# Shaping a nanobody against a glycine betaine transporter's substrate-binding domain

The target is an ABC-type glycine betaine transport system substrate-binding domain-containing protein from Erythrobacteraceae.

Target sequence: MARLVFAGALGILLAGCDLPRDPEGTESLVRSRQTIRLGWVSGARPDPAAQATLAKLSRKFGARVERHAGESEALLSELEEGRLDLVYGHFAESSPWATKVHLGEAEGAKKKPPKDRHAPRFAMRNGENGWIMAVARAGSGAAE

Starting nanobody (VHH, 112 residues): EVQLVESGGGLVQAGGSLRLSCVASGITISKNVLAWYRQPPGNERDWVATIDGDFTLYADSVKGRFTVSRDNAKNTLYLQMNSLEPEDTATYYCWDNKSRIWGQGTLVTVSS

Backbone model:
Amino acid sequence: MARLVFAGALGILLAGCDLPRDPEGTESLVRSRQTIRLGWVSGARPDPAAQATLAKLSRKFGARVERHAGESEALLSELEEGRLDLVYGHFAESSPWATKVHLGEAEGAKKKPPKDRHAPRFAMRNGENGWIMAVARAGSGAAE
Amino acid sequence: EVQLVESGGGLVQAGGSLRLSCVASGITISKNVLAWYRQPPGNERDWVATIDGDFTLYADSVKGRFTVSRDNAKNTLYLQMNSLEPEDTATYYCWDNKSRIWGQGTLVTVSS
């Protein structure tokens, strides 16, 4: 009888007619693990808006932020492979990495910066659309 | 006019305590994300603590020693600093994320 539990979970996945929001389960894992695994690019200056975004995410998911410092390329590779949930750095919208990860909007910007201007941004694993939307909402100041 | 005004800084010996206040005027801060930052002499401004409702988050260097709180009736953000170390010497700033306004800062000097 131990196998009946998994059948119920599978049925939930099929109920909505919509594609899964997070194919790799980032939102659910952050919530259940109670940890946001954050890569912080070494030397990236903190931005107050980015810090507020992290605090809102931490509150929303009941999760602490676990910071891992490193070089940009290494952190973005770990993000792409699912060993990080979020990376903070100063990235240009035109970064070559924009095809391999999702680069969020510039944190704290009143206007969209030029595409080649490095700005404080979070990067997220591609396709994790529920997680991407949660980060975007936290950054826009949209509260519950 | 929107203002944040910090106070409570001063000279204190290592191991001592101070309480900083940040009084807001021209805005109501009761539901805002608020934060304390500090700028050590000759260095960049560093994050210290954040409060969002009753939720708080702290930099590792201050965990267990500093406590952020808010008094909505007084429209005031507080930072209680205990077990102060010389490395805590800095100008301390409050930040309101909604208005994107910094306070003017209050200097804390911790002597050995």

Residues are numbered sequentially along each chain, not by an antibody scheme. Every structure and outcome here reflects a computed view of the interface, not a laboratory measurement.

The site centers on a target helix whose small residues Pro48, Ala52 and Ala55 lead toward the positively charged Arg59. The binder's framework residues Tyr37 and Trp102 join Trp95 of CDR3 around target Pro48. Its Trp47 lies against target Gln51, and its Glu44 pairs with target Arg45. CDR2 covers the Arg59 end, while CDR3 reaches a target loop at Gly108.

## The helix end and the Gly108 loop

The first design combines F55V and R100K. Binder Phe55 rests on target Ser58 and Arg59, and binder Arg100 hydrogen-bonds to the backbone of target Gly108. With these swaps, binding is predicted to be better than at the start.

Val55 keeps both partners, whereas Lys100 gives up the loop and only grazes target Ala49. Binder Leu57 gains target Leu54, and binder Thr50 eases off target Ala55. Binder Asp52 keeps its salt bridge to target Arg59 but loses its backbone hydrogen bond and packing there. These contacts do not readily explain the gain. Both swaps carry forward.

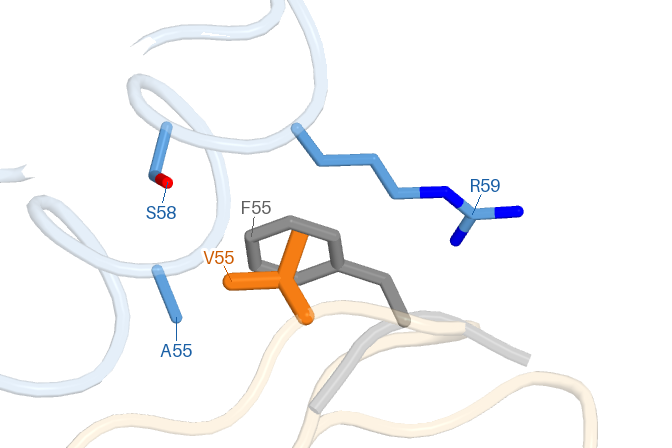
The F55V swap, with the old side chain in gray, the new one in orange, and target Ala55, Ser58 and Arg59 in blue. Only one of the repeated predictions is pictured each time, with dashes for its possible hydrogen bonds; some don't hold up in repeat predictions, and the text doesn't count them.

## CDR2 and CDR3 along the helix

The next design makes D52E and L57K. Binder Asp52 touches target Ala55 and pairs with Arg59, while binder Leu57 covers target Leu54, Ala55 and Val65. Predicted binding trails far behind that of the best design so far.

No reliable pose emerges, so any explanation is an inference. Lysine would put a charge on a nonpolar patch, and the longer glutamate may alter the salt bridge's geometry.

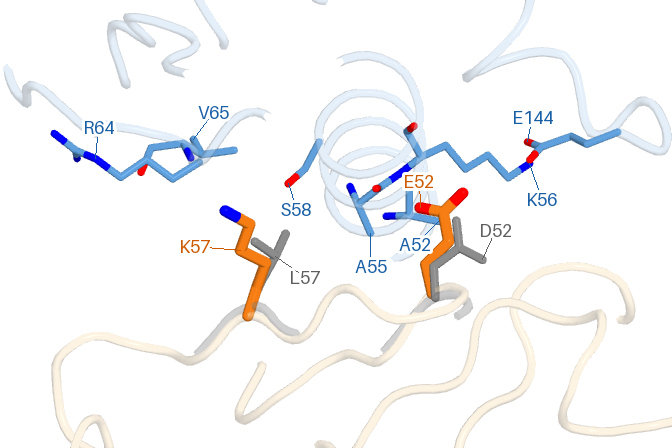
L57K and D52E laid onto the earlier design's pose, near target Ala55, Lys56, Ser58 and Val65.

Three CDR2 swaps follow: G53I, V55S and L57Y. Binder Gly53 just brushes target Arg59, Val55 meets target Ser58 and Arg59, and Leu57 sits on the nonpolar patch. The computed effect on binding is strongly unfavorable.

The binder cannot be placed with confidence. Isoleucine and tyrosine may crowd the helix, while serine removes nonpolar surface, but their effects cannot be separated.

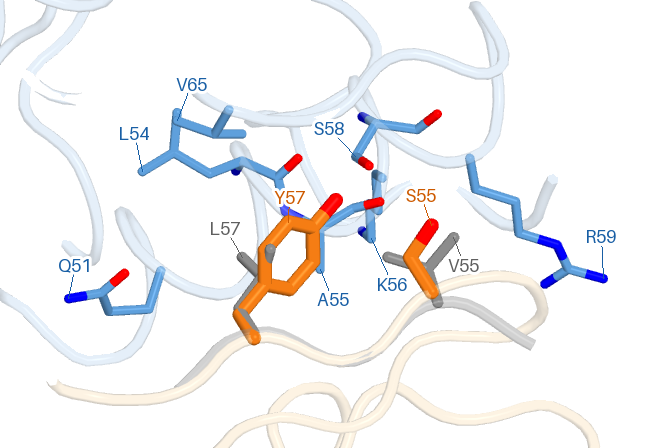
L57Y and V55S overlaid on the earlier pose, beside target Leu54, Ala55, Ser58, Arg59 and Val65.

D52Y and N97R replace the binder's partner for target Arg59 and its CDR3 asparagine, which lies against target Ala52. This variant is expected to associate far less readily than the best design so far.

Its pose is uncertain. Tyrosine cannot form the salt bridge, and arginine may be too large for a place against the helix.

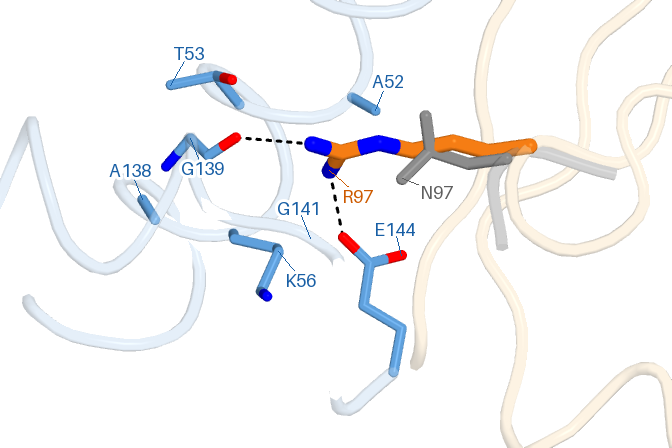
N97R with target Ala52, Thr53, Lys56 and Glu144.

Another design pairs L57Q, on the target's nonpolar patch, with N97S, opposite target Ala52. If these swaps are made, binding is predicted to be much poorer.

There are no dependable contacts to inspect. Glutamine is close to leucine in size but polar, so it may suit the patch badly, and serine may fall short of the helix.

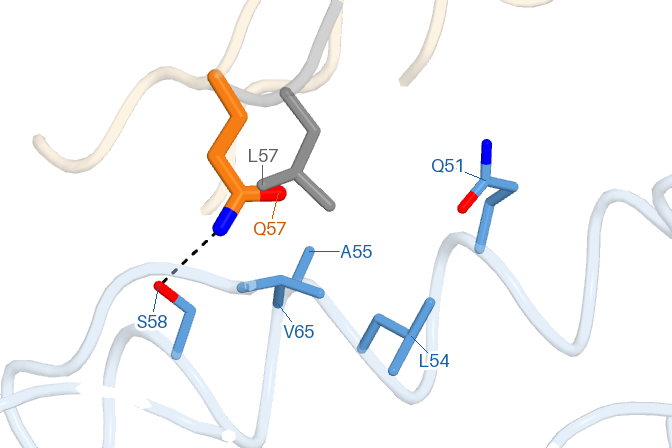
L57Q among target Gln51, Leu54, Ala55, Ser58 and Val65.

V55I adds one carbon to the binder valine that meets target Ser58 and Arg59, and K100R returns the lysine skimming target Ala49 to arginine. Modelled binding falls far below that of the best design so far.

No clear pose explains so large a response to such conservative swaps. Arginine was accommodated in the starting design, which casts some suspicion on isoleucine.

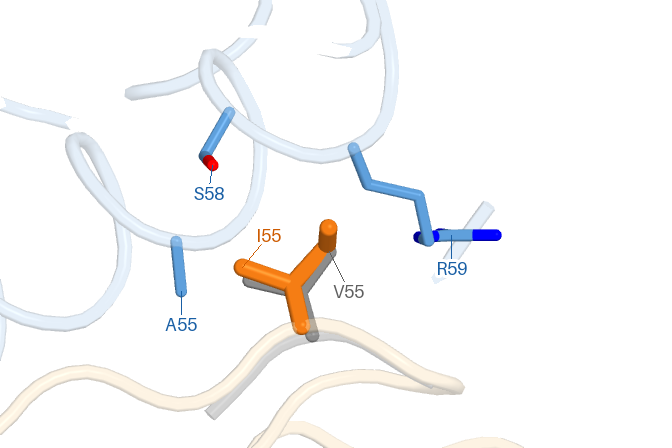
V55I next to target Ala55, Ser58 and Arg59.

Next come T50V and D52K. Binder Thr50 lightly touches target Gln51 and Ala55, and Asp52 holds the salt bridge. The predicted effect is highly unfavorable for binding.

The complex has no settled arrangement. Charge reversal is the simplest reading, since lysine would face the target's positive Lys56 and Arg59. The part played by valine is unknown.

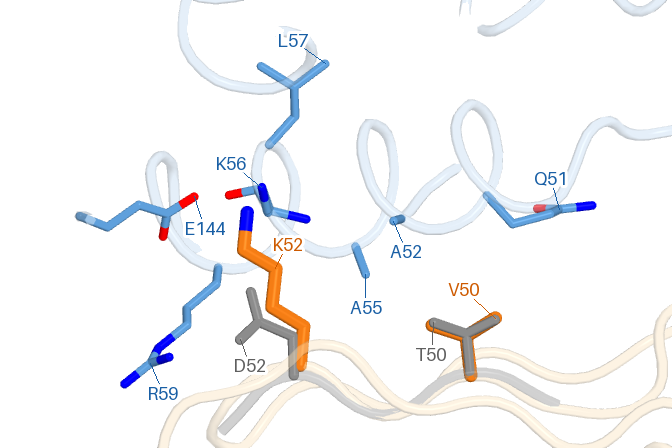
D52K and T50V placed on the earlier pose, with target Gln51, Ala55, Lys56 and Arg59.

L57M and N97H change the binder leucine over target Leu54, Ala55 and Val65, and the asparagine against target Ala52. The variant is predicted to associate much less readily than the best design so far.

Its placement is unresolved. Methionine preserves nonpolar character, so the rigid histidine ring may be the harder change to accommodate.

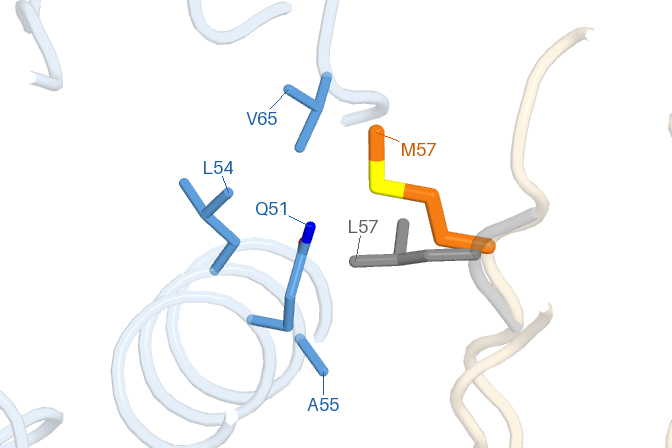
L57M superimposed on the earlier pose, near target Gln51, Leu54, Ala55 and Val65.

The following design joins L57M, at the same patch, with K100R, where the binder's lysine hardly reaches target Ala49. With this pair, binding is expected to be better.

Met57 lies on target Leu54 and Ala55. Arg100 recovers the hydrogen bond to the backbone of target Gly108 and presses against Gly108 and Lys110. Arginine's long reach and multiple hydrogen-bond donors plausibly suit this loop, though neither swap is tested alone. Because both are tolerated here, N97H and V55I become the likelier culprits in the earlier pairs. L57M and K100R carry forward.

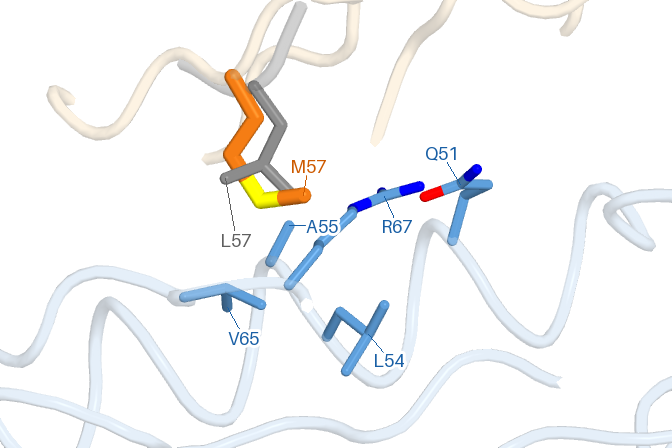
L57M with target Gln51, Leu54, Ala55, Val65 and Arg67.

## CDR3 and the Arg59 salt bridge

N97F and R100W put aromatic rings where binder Asn97 meets target Ala52 and Arg100 holds the Gly108 loop. Predicted binding lags far behind that of the best design so far.

No trustworthy pose results. Phenylalanine may crowd the helix, and tryptophan is unlikely to reproduce arginine's hydrogen-bond geometry.

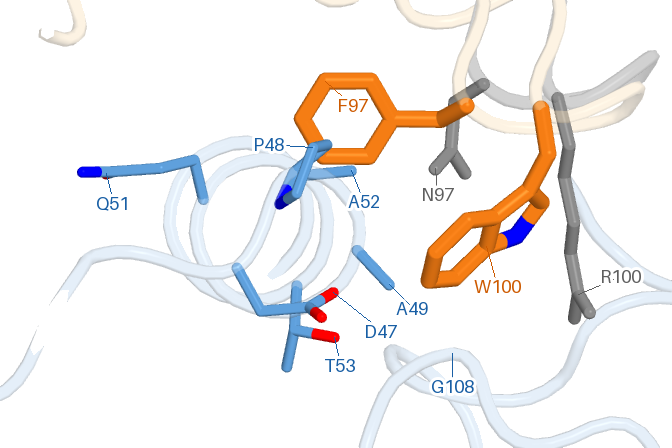
R100W and N97F laid onto the earlier pose, beside target Pro48, Ala49, Ala52 and Gly108.

D52V and R100N alter the binder's salt bridge to target Arg59 and its hydrogen bond to target Gly108. The computed effect on binding is again strongly unfavorable.

The binding mode is undefined. Valine has no charge and asparagine is much shorter than arginine, so two separate anchors may be lost together.

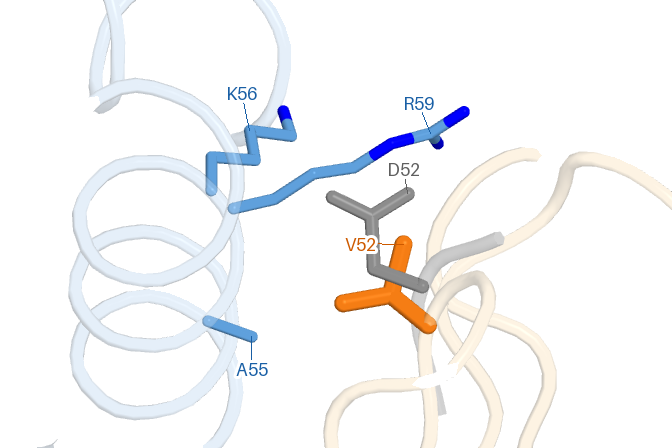
D52V facing target Ala55, Lys56 and Arg59.

K98L and R100L replace two positive CDR3 residues. Binder Lys98 has no consistent target partner, while Arg100 contacts target Gly108 and Lys110. This variant is expected to associate far less readily than the best design so far.

Its pose is unreliable. Leucine's side chain cannot donate a hydrogen bond, which points toward position 100, although an effect of K98L on the shape of CDR3 remains possible.

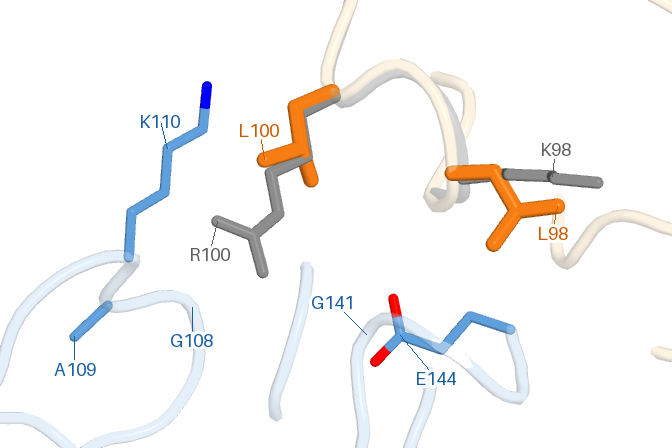
R100L and K98L overlaid on the earlier pose, with target Gly108, Ala109, Lys110 and Glu144.

D52E and K98R preserve charge, both at the binder aspartate paired with target Arg59 and at the unengaged lysine. If they are made, binding is predicted to be poorer.

Glu52 keeps the salt bridge and touches target Ala55, Lys56 and Arg59, while Arg98 hydrogen-bonds to the backbone of target Glu144. These added contacts do not explain the decline. Fitting longer, flexible side chains may cost more than they return.

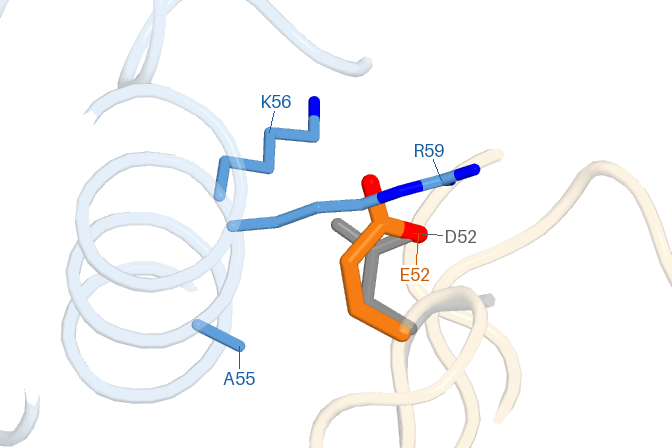
D52E beside target Ala55, Lys56 and Arg59.

D52E is then paired with R100A, changing the binder's partners for target Arg59 and the Gly108 loop. Modelled binding falls far short of that of the best design so far.

No convincing pose remains. Since glutamate allows a pose in the preceding design, trimming away the arginine probably contributes to this steeper drop.

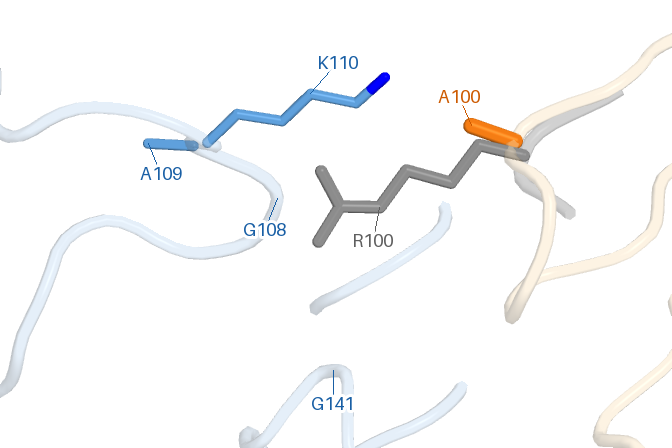
R100A placed on the earlier pose, near target Gly108, Ala109 and Lys110.

## Around target Lys56 and Arg59

The next design combines V33L, G53D and V55F. In CDR1, binder Val33 touches target Ala52 and Lys56. Binder Gly53 grazes target Arg59, and Val55 rests against it. The predicted effect is favorable for binding.

Leu33 keeps the same partners, Asp53 adds a second salt bridge to target Arg59, and Phe55 spans target Ser58 and Arg59. Binder Asp52 regains its backbone hydrogen bond, Thr50 returns to target Ala55, and Met57 trades target Leu54 for Ser58. Target Arg45 loses packing with binder Glu44 and a backbone hydrogen bond with the binder's own Arg45. Closer enclosure of Arg59 is a plausible reason for the gain, but no single swap can claim it. All three carry forward.

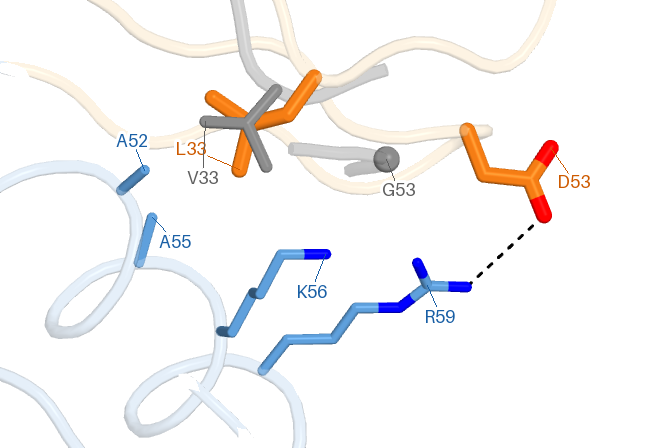
V33L and G53D with target Ala52, Ala55, Lys56 and Arg59.

Another triple makes L33G, D52N and R100K. Binder Leu33 covers target Ala52 and Lys56, Asp52 pairs with target Arg59, and Arg100 bonds to target Gly108. This variant is predicted to associate far less readily than the best design so far.

It has no well-defined pose. Glycine removes a packing side chain, asparagine removes a charge, and lysine may let go of the loop, as it does in the first design.

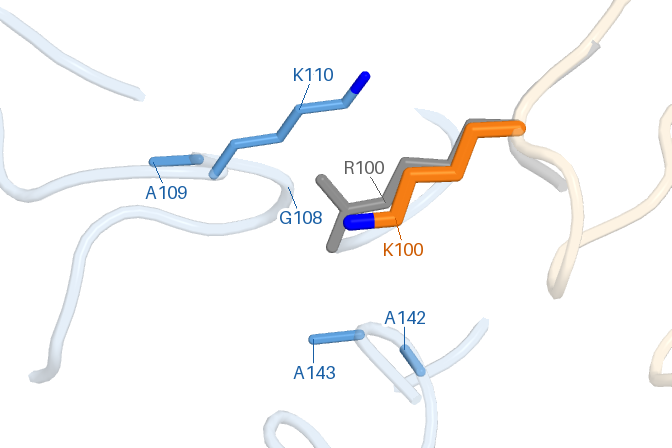
R100K superimposed on the earlier pose, beside target Gly108, Ala109 and Lys110.

## The whole interface

The best design overall comes from the V33L, G53D and V55F combination. Positions 55 and 100 have returned to their original residues, leaving V33L, G53D and L57M as the net swaps. Its interface is confidently modelled, and its predicted binding is far better than the starting design's.

Final sequence: EVQLVESGGGLVQAGGSLRLSCVASGITISKNLLAWYRQPPGNERDWVATIDDDFTMYADSVKGRFTVSRDNAKNTLYLQMNSLEPEDTATYYCWDNKSRIWGQGTLVTVSS

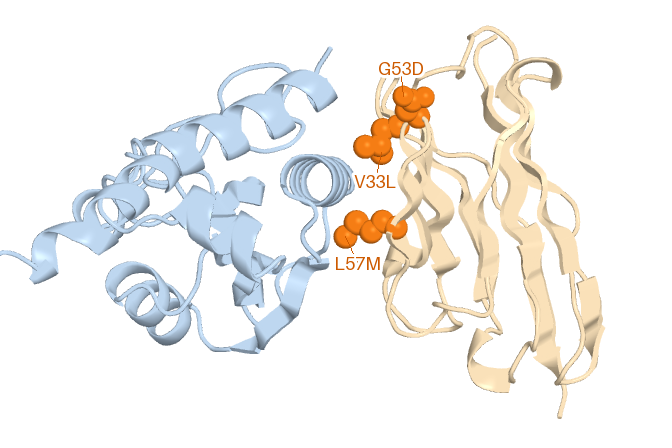
The whole final complex, with the target in pale blue, the binder in pale orange, and the side chains that differ from the start as orange spheres.

The predictions favor short acidic side chains at binder positions 52 and 53, both paired with target Arg59, with Phe55 alongside, though valine also serves there. Along the helix they favor nonpolar side chains of moderate size: Leu33 on target Ala52 and Lys56, and Met57 on target Ala55, Ser58 and Val65. Compact Asn97 suits target Ala52, and Arg100 reaches the backbone of target Gly108, although one improved design manages with lysine. The binder's aromatic residues around target Pro48 and Gln51 remain in the final interface, but their importance is untested.

The predictions disfavor designs that replace Asp52 or Asn97, put lysine, glutamine or tyrosine at position 57, or leave position 100 uncharged. Each of these cautions rests on swaps made in combination, so the most persuasive are those that recur with different partners.